The target was a probable Fe(2+)-trafficking protein from bacteria. Its binding site consisted mainly of a loop rich in proline and tyrosine, together with part of a nearby helix.

Target sequence: MARMIQCIKLKKEAEGLDYPPYPGELGTKIWNSISKEAWQQWTDIQTRIVNENRLNLADARARKYLQQQMESFLFDDVDVEAQATCRLQPDAFFL

Starting sequence of the 64-residue minibinder: HLSEDEKIEIQRAIYRIFDRILKFMEATLKRMKTAGEGSEEEIKRLEMAIDLLALLYVLAVANV

Predicted starting complex, target first:
């Protein structure tokens, strides 16, 4: 039987993730409150952000930036793709 | 090869292992900062190790 959760992002009951996609307290929060569907929406957005801005994922600053964008998308009901395009400073995080 | 259910069980096992290690490391870091134990260099190395381990978790579960 699929685990159903109240998805904060989609604002409806939906199937939850099968495992936490992130470690620590943030991962537990996502696992309890974000659906598979909402998480897929985020991973699609994340892929575009990484590719369009040529983020180096070995760089902790790039990972911290992505985490902040993830939290904004999932929990603040914000379209990070439009914001990221408008708010990126090319030299601060991405070289 | 592996069924979807088998992949999920592996991913959950990976989570449990990493969760225990990260919780221990985070508790150690908190104690070092609050009790003044350890040098700035040791604290920084532990912070970097925690960050690296979190990345390794994400990569490990993505590649099951």
């Amino acid at each position: 039987m699929a685990r159903m959760i109240q998805c904060i992002k989609l604002k409806k009951e939906a199937e939850g993730l099968d495992y936490p996609p992130y470690p620590g307290e943030l991962g537990t929060k996502i696992w309890n409150s974000i659906s598979k569907e909402a998480w897929q929406q985020w991973t699609d957005i994340q892929t575009r952000i990484v590719n369009e801005n040529r983020l180096n994922l070995a760089d902790a600053r790039a990972r911290k930036y992505l985490q902040q964008q993830m939290e904004s998308f999932l929990f603040d009901d914000v379209d990070v793709e439009a914001q990221a395009t408008c708010r990126l400073q090319p030299d601060a995080f991405f070289l | 090869h592996l069924s979807e259910d088998e992949k999920i069980e592996i991913q959950r096992a990976i989570y449990r292992i990493f969760d225990r290690i990260l919780k221990f490391m985070e508790a150690t870091l908190k104690r070092m900062k609050t009790a003044g134990e350890g040098s700035e260099e040791e604290i920084k190395r532990l912070e970097m190790a925690i960050d690296l381990l979190a990345l390794l978790y994400v990569l490990a579960v993505a590649n099951v």

Binder helix 1 lay along the target loop from D18 to P23, while helix 2 touched both that loop and target R63. Each step made one change to the incumbent, the best design so far, and was judged against it. Every structure and outcome here reflects how a prediction model saw the interface, and none was measured in a laboratory.

The first step was Y57F, in helix 2. Binder Y57 rested against target Y22 and P23 and formed a hydrogen bond to the backbone of target P20. The change was predicted to weaken binding greatly, and the variant could not be placed on the target with confidence. Phenylalanine keeps the ring and lacks only the hydroxyl, so the hydrogen bond was probably an important anchor.

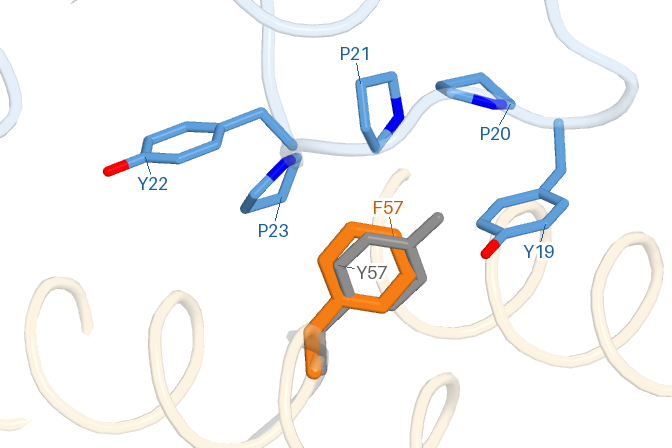
Y57F laid onto the earlier design's pose, with the old side chain in gray, the new one in orange and target residues Y19 to P23 in blue. Dashes in these pictures mark polar contacts in a single prediction; the description keeps to bonds found in a majority of the models.

In helix 1, R12H replaced an arginine that hydrogen-bonded to the backbone of target D18. Predicted binding became much weaker, with no reliable arrangement of the two proteins. Histidine is shorter and usually neutral, and it may have been unable to reach the same backbone group.

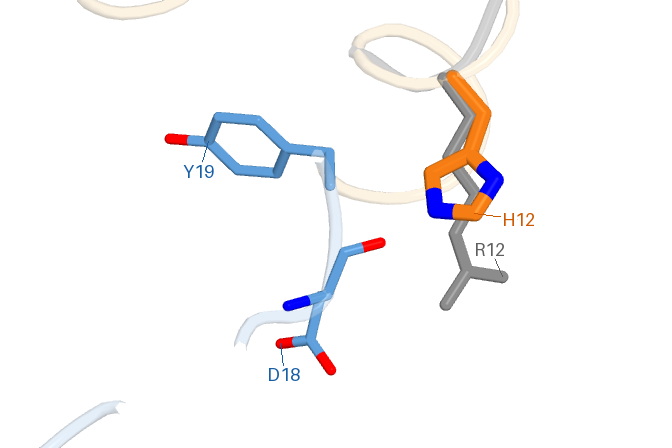
R12H laid onto the earlier design's pose, beside target D18 and Y19.

The next change, L52N, put a small amide in place of a helix 2 leucine that had no consistent contact with the target. It was predicted to strengthen binding greatly, and the variant became the incumbent. N52 had no steady partner either, but binder Y15 gained packing against target P23, and binder D19 gained a hydrogen bond to the backbone of target G24. The effect thus appeared indirect, perhaps a shift in how the helices sat on the loop.

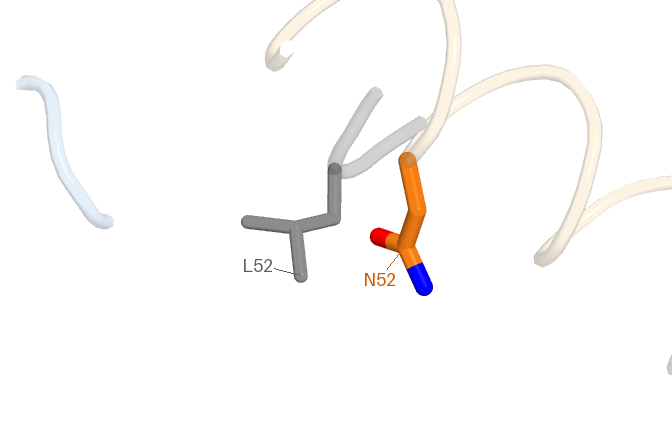
L52N, with no target residue close enough to be drawn.

D51N removed the charge next door. Binder D51 had formed a salt bridge with target R63 in the starting design, although it had no steady partner in the incumbent. This step was predicted to weaken binding. N51 made no lasting contact, and binder Y57 lost its packing against target P21. A negative charge near the target's arginine may have helped even without a persistent bridge.

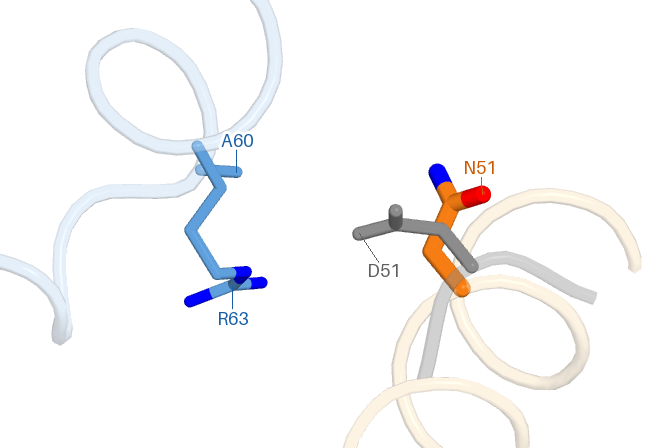
D51N with target A60 and R63.

R12Y tried an aromatic ring in place of the arginine bonded to the backbone of target D18. A large weakening of binding was predicted, and the binder's position became uncertain. Tyrosine can donate a hydrogen bond, but its rigid ring probably could not present the donor as the flexible arginine did, and it carries no positive charge.

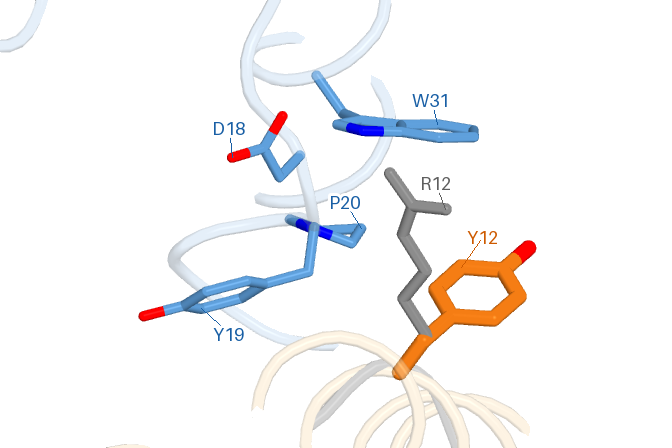
R12Y with target D18, Y19, P20 and W31.

One turn earlier in helix 1, I8K exchanged an isoleucine lying against target D18 for lysine. The change was predicted to weaken binding severely, leaving no dependable model of the complex. Although lysine could in principle pair with aspartate, this position seemed to rely on compact, nonpolar packing.

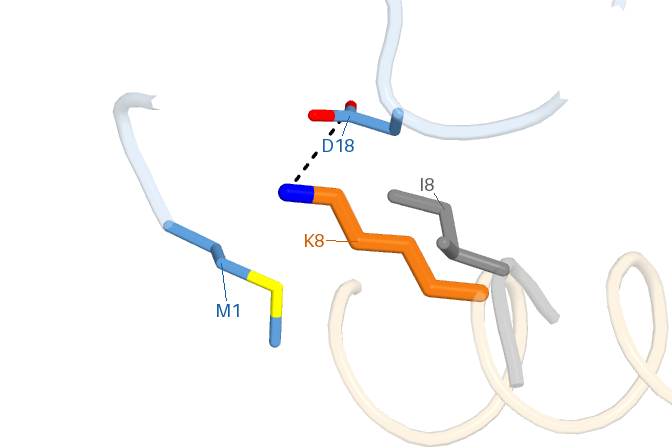
I8K with target M1 and D18.

Y57S shortened the binder tyrosine that, in the incumbent, covered target P21, Y22 and P23 and bonded to the backbone of P20. Binding was predicted to be far weaker, and no convincing placement emerged. Serine has a hydroxyl but little reach. Taken with Y57F, this suggested that the site needed both the ring and the hydroxyl at its tip.

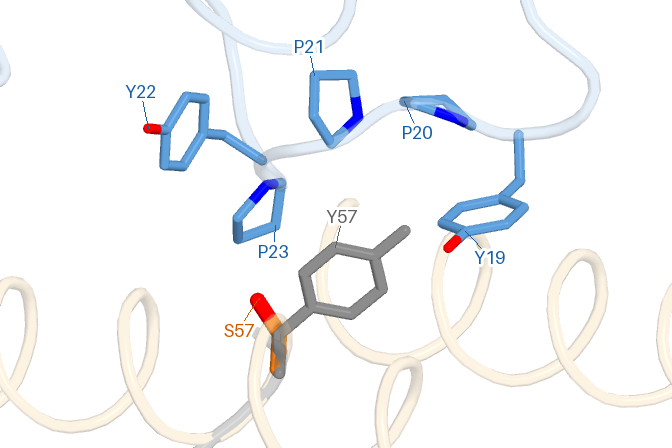
Y57S laid onto the earlier design's pose, against target Y19 to P23.

With R12K, the side chain bonded to the backbone of target D18 changed shape but stayed positive. This was predicted to weaken binding. K12 only grazed target D18 and Y19, and the hydrogen bond was gone, though binder Y57 gained packing on target P20. The penalty was milder than with histidine or tyrosine, so charge or length probably supplied part of arginine's contribution, and its guanidinium group the rest.

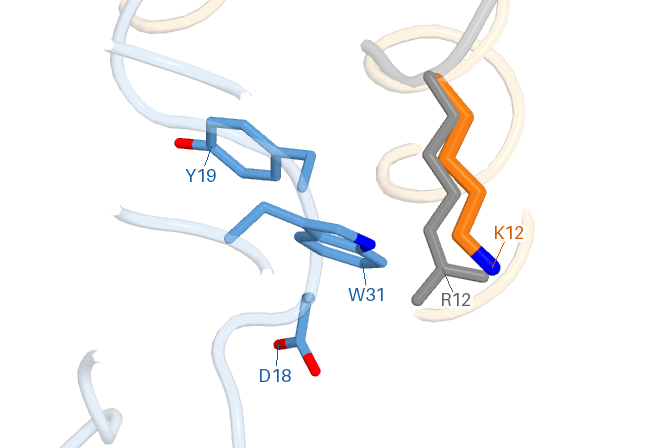
R12K with target D18, Y19 and W31.

In helix 2, L55E placed a carboxylate where leucine leaned on target R63. The prediction was for weaker binding. E55 kept the packing and added a salt bridge to R63, so the contacts did not explain the loss. One possibility is that an exposed ion pair did not repay the cost of drawing its charges away from water.

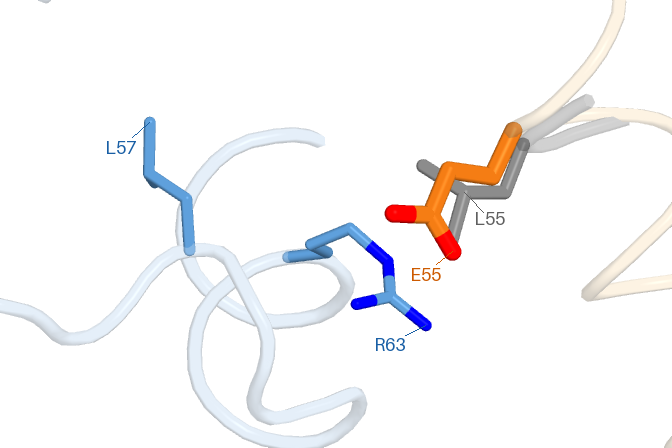
L55E with target L57 and R63.

D51P introduced proline at the helix 2 aspartate, which still lacked a steady target partner. It was predicted to weaken binding sharply. P51 only brushed target R63, and hydrogen bonds were lost from binder Y15 to target T28 and from binder D19 to target G24. Proline has no backbone amide hydrogen, so besides removing the charge it may have distorted the helix and disturbed the wider interface.

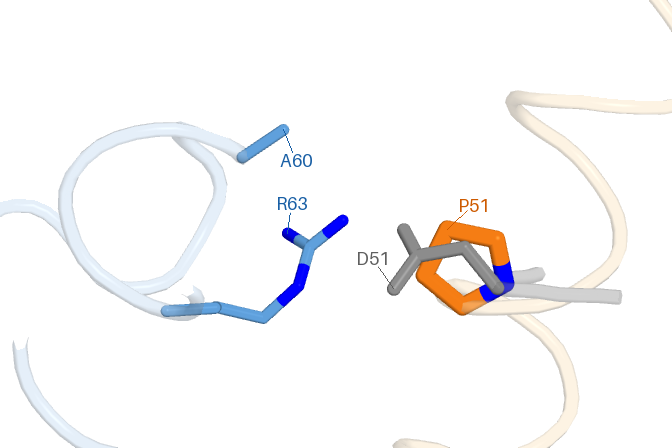
D51P with target A60 and R63.

The following step, Q11Y, enlarged a helix 1 glutamine that lay against target Y19. Predicted binding weakened greatly, and the variant had no well-defined position on the target. The larger, stiffer side chain may have crowded the target's tyrosine, although a single replacement could not establish the cause.

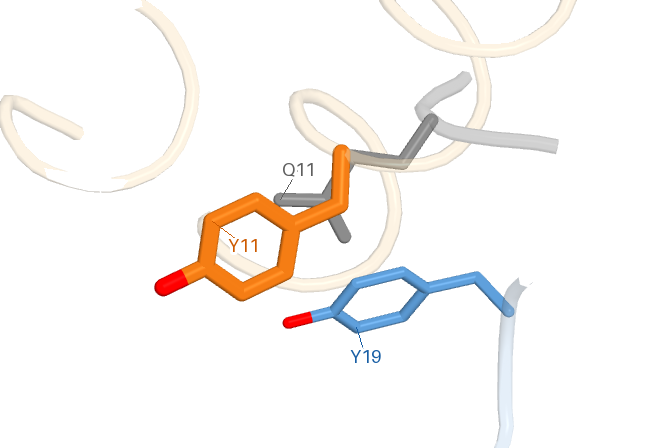
Q11Y with target Y19.

Farther along helix 1, L22W put tryptophan in place of a leucine touching target P23. The change was predicted to leave binding about the same, and the incumbent was retained. W22 reached target G24 as well as P23, and binder E26 no longer sat close to the like charge of target E25. Broader coverage and less apparent repulsion were evidently not enough in themselves.

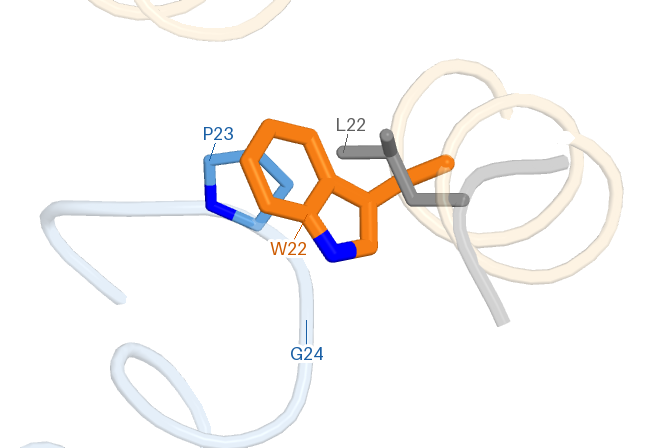
L22W with target P23 and G24.

F18M replaced a helix 1 phenylalanine that made only glancing contact with target P23. It was predicted to weaken binding. M18 had no steady contact with the target, while binder Y57 gained packing on target P20. The phenylalanine ring may have braced neighboring binder residues in a way that flexible methionine could not.

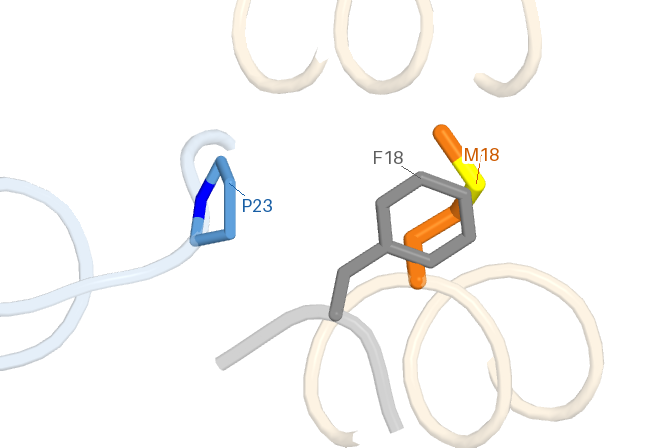
F18M with target P23.

L22H offered a smaller, more polar ring at the leucine resting on target P23. This change was predicted to strengthen binding, and it joined L52N in the incumbent. H22 lay against target P23 and G24, binder Y57 gained packing on target P20, and the close approach of binder E26 to target E25 disappeared. Tryptophan had touched the same residues and relieved the same charge pairing without benefit, so histidine's size or polarity may have better suited the exposed backbone around the glycine.

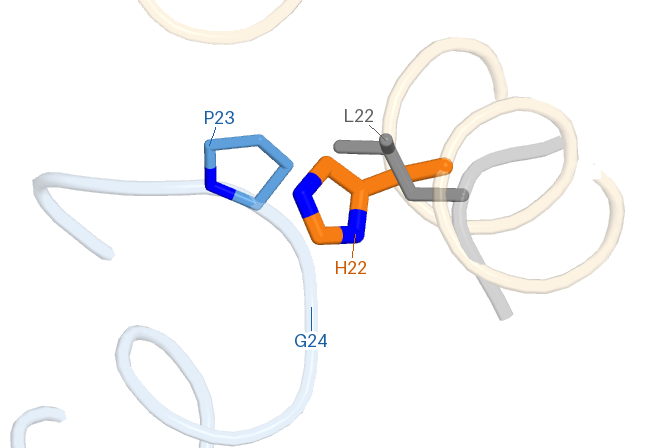
L22H with target P23 and G24.

In this incumbent, binder D51 again formed a salt bridge with target R63, and D51W replaced it with a large neutral ring. Binding was predicted to weaken greatly. W51 packed against target R63 and K64, but the salt bridge was lost. As with asparagine and proline, the result was consistent with a preference for negative charge opposite this basic patch.

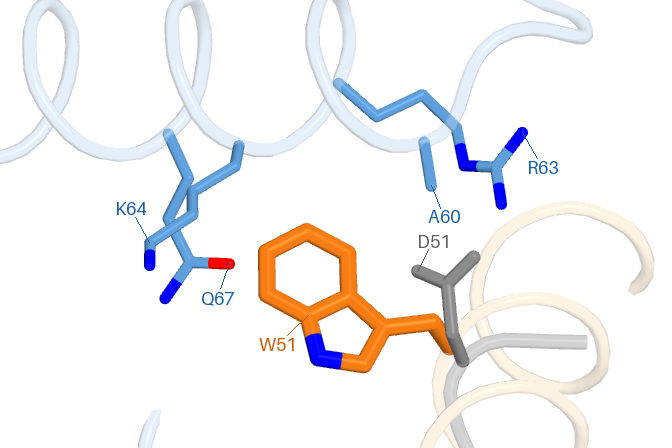
D51W with target A60, R63, K64 and Q67.

Y15Q altered a helix 1 tyrosine that lay across target P20 and P23 and hydrogen-bonded to target T28. Much weaker binding was predicted, and the complex could no longer be modelled reliably. Aromatic faces pack well against proline rings, and glutamine, though able to form hydrogen bonds, probably could not replace that surface.

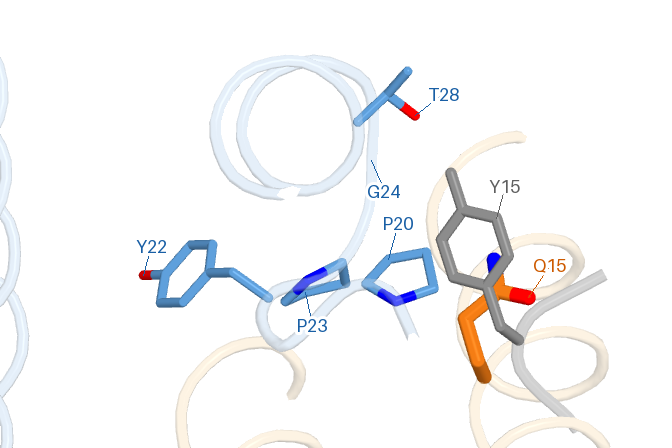
Y15Q with target P20, Y22, P23, G24 and T28.

R12P put proline at the helix 1 position bonded to the backbone of target D18. The step was predicted to weaken binding severely and gave no trustworthy placement. Proline cannot donate the hydrogen bond, which probably accounted for much of the loss, and it may also have bent the helix.

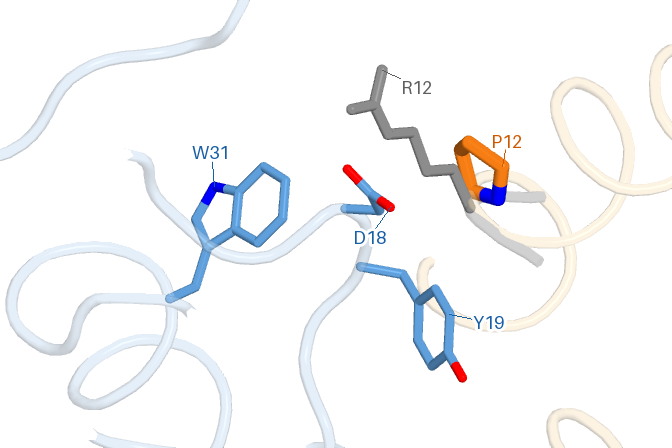
R12P laid onto the earlier design's pose, near target D18, Y19 and W31.

L55Y exchanged the helix 2 leucine lying against target R63 for tyrosine. Predicted binding strengthened, and the change was carried into the incumbent. Y55 kept contact with R63 and extended to target L57 and A58, while binder N52 gained a hydrogen bond to R63. Binder Y15 lost its bond to target T28, and binder Y57 its packing on target P20. The wider coverage apparently outweighed those losses, and comparison with L55E suggested that this position benefited more from packing than from opposite charge.

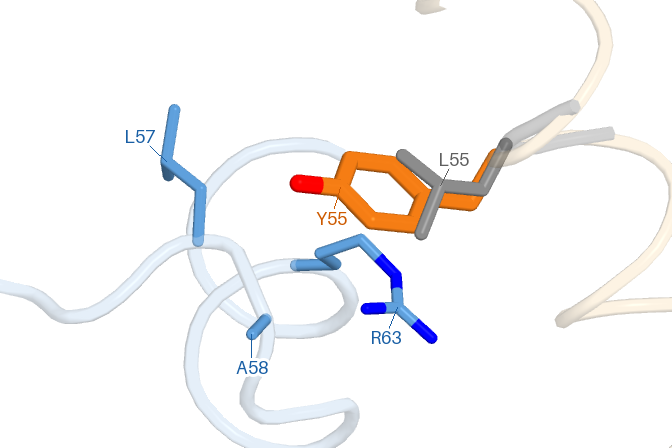
L55Y with target L57, A58 and R63.

Y15V placed a small, branched side chain where binder Y15 still covered target P20 and P23. It was predicted to weaken binding greatly. V15 touched target Y19 and P20 but not P23, and binder D19 lost its hydrogen bond to the backbone of target G24. Together with Y15Q, this pointed to a need for a ring broad enough to span the prolines.

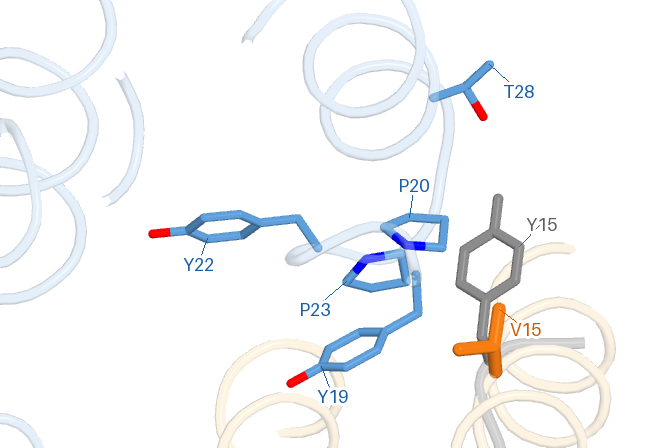
Y15V with target Y19, P20, Y22, P23 and T28.

The best design overall was L22H/L52N/Y55-containing variant L22H/L52N/L55Y. Together these changes were predicted to strengthen binding greatly over the start, and the interface was modelled with confidence.

Final sequence: HLSEDEKIEIQRAIYRIFDRIHKFMEATLKRMKTAGEGSEEEIKRLEMAIDNLAYLYVLAVANV

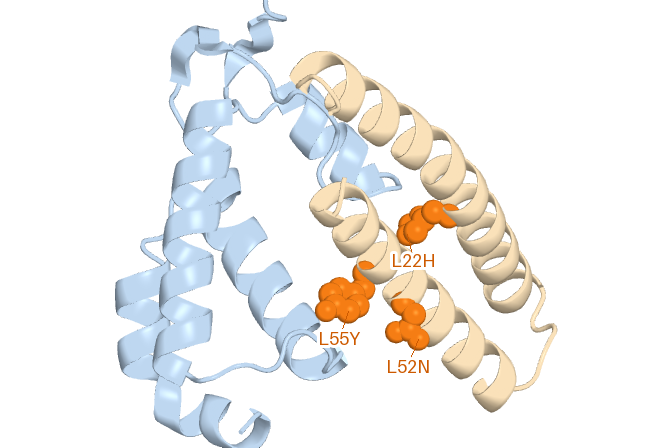
The whole final complex, with the target in pale blue, the binder in pale orange and the side chains changed by L22H/L52N/L55Y as orange spheres.

Against this target, the predictions favored a binder that covered the proline-rich loop with rings and hydrogen-bonded to its backbone. Tyrosine at binder position 57 did both, tyrosine at 15 spanned target P20 and P23, and arginine at 12 reached the backbone of target D18. Binder I8, Q11 and F18 were each preferred to the one alternative tried. At the loop's far end, histidine was favored at binder position 22, near the bond from binder D19 to target G24. Around target R63, the preferred binder residues were a negatively charged aspartate at 51, a small polar asparagine at 52 and a broad tyrosine at 55.

The predictions disfavored trimming the tyrosines at binder positions 15 and 57, replacing the arginine at 12, neutralizing 51, adding a ring at 11 or putting proline in either helix. They also disfavored trading nonpolar packing at 8 or 55 for a charge, even where the target offered the opposite charge close by.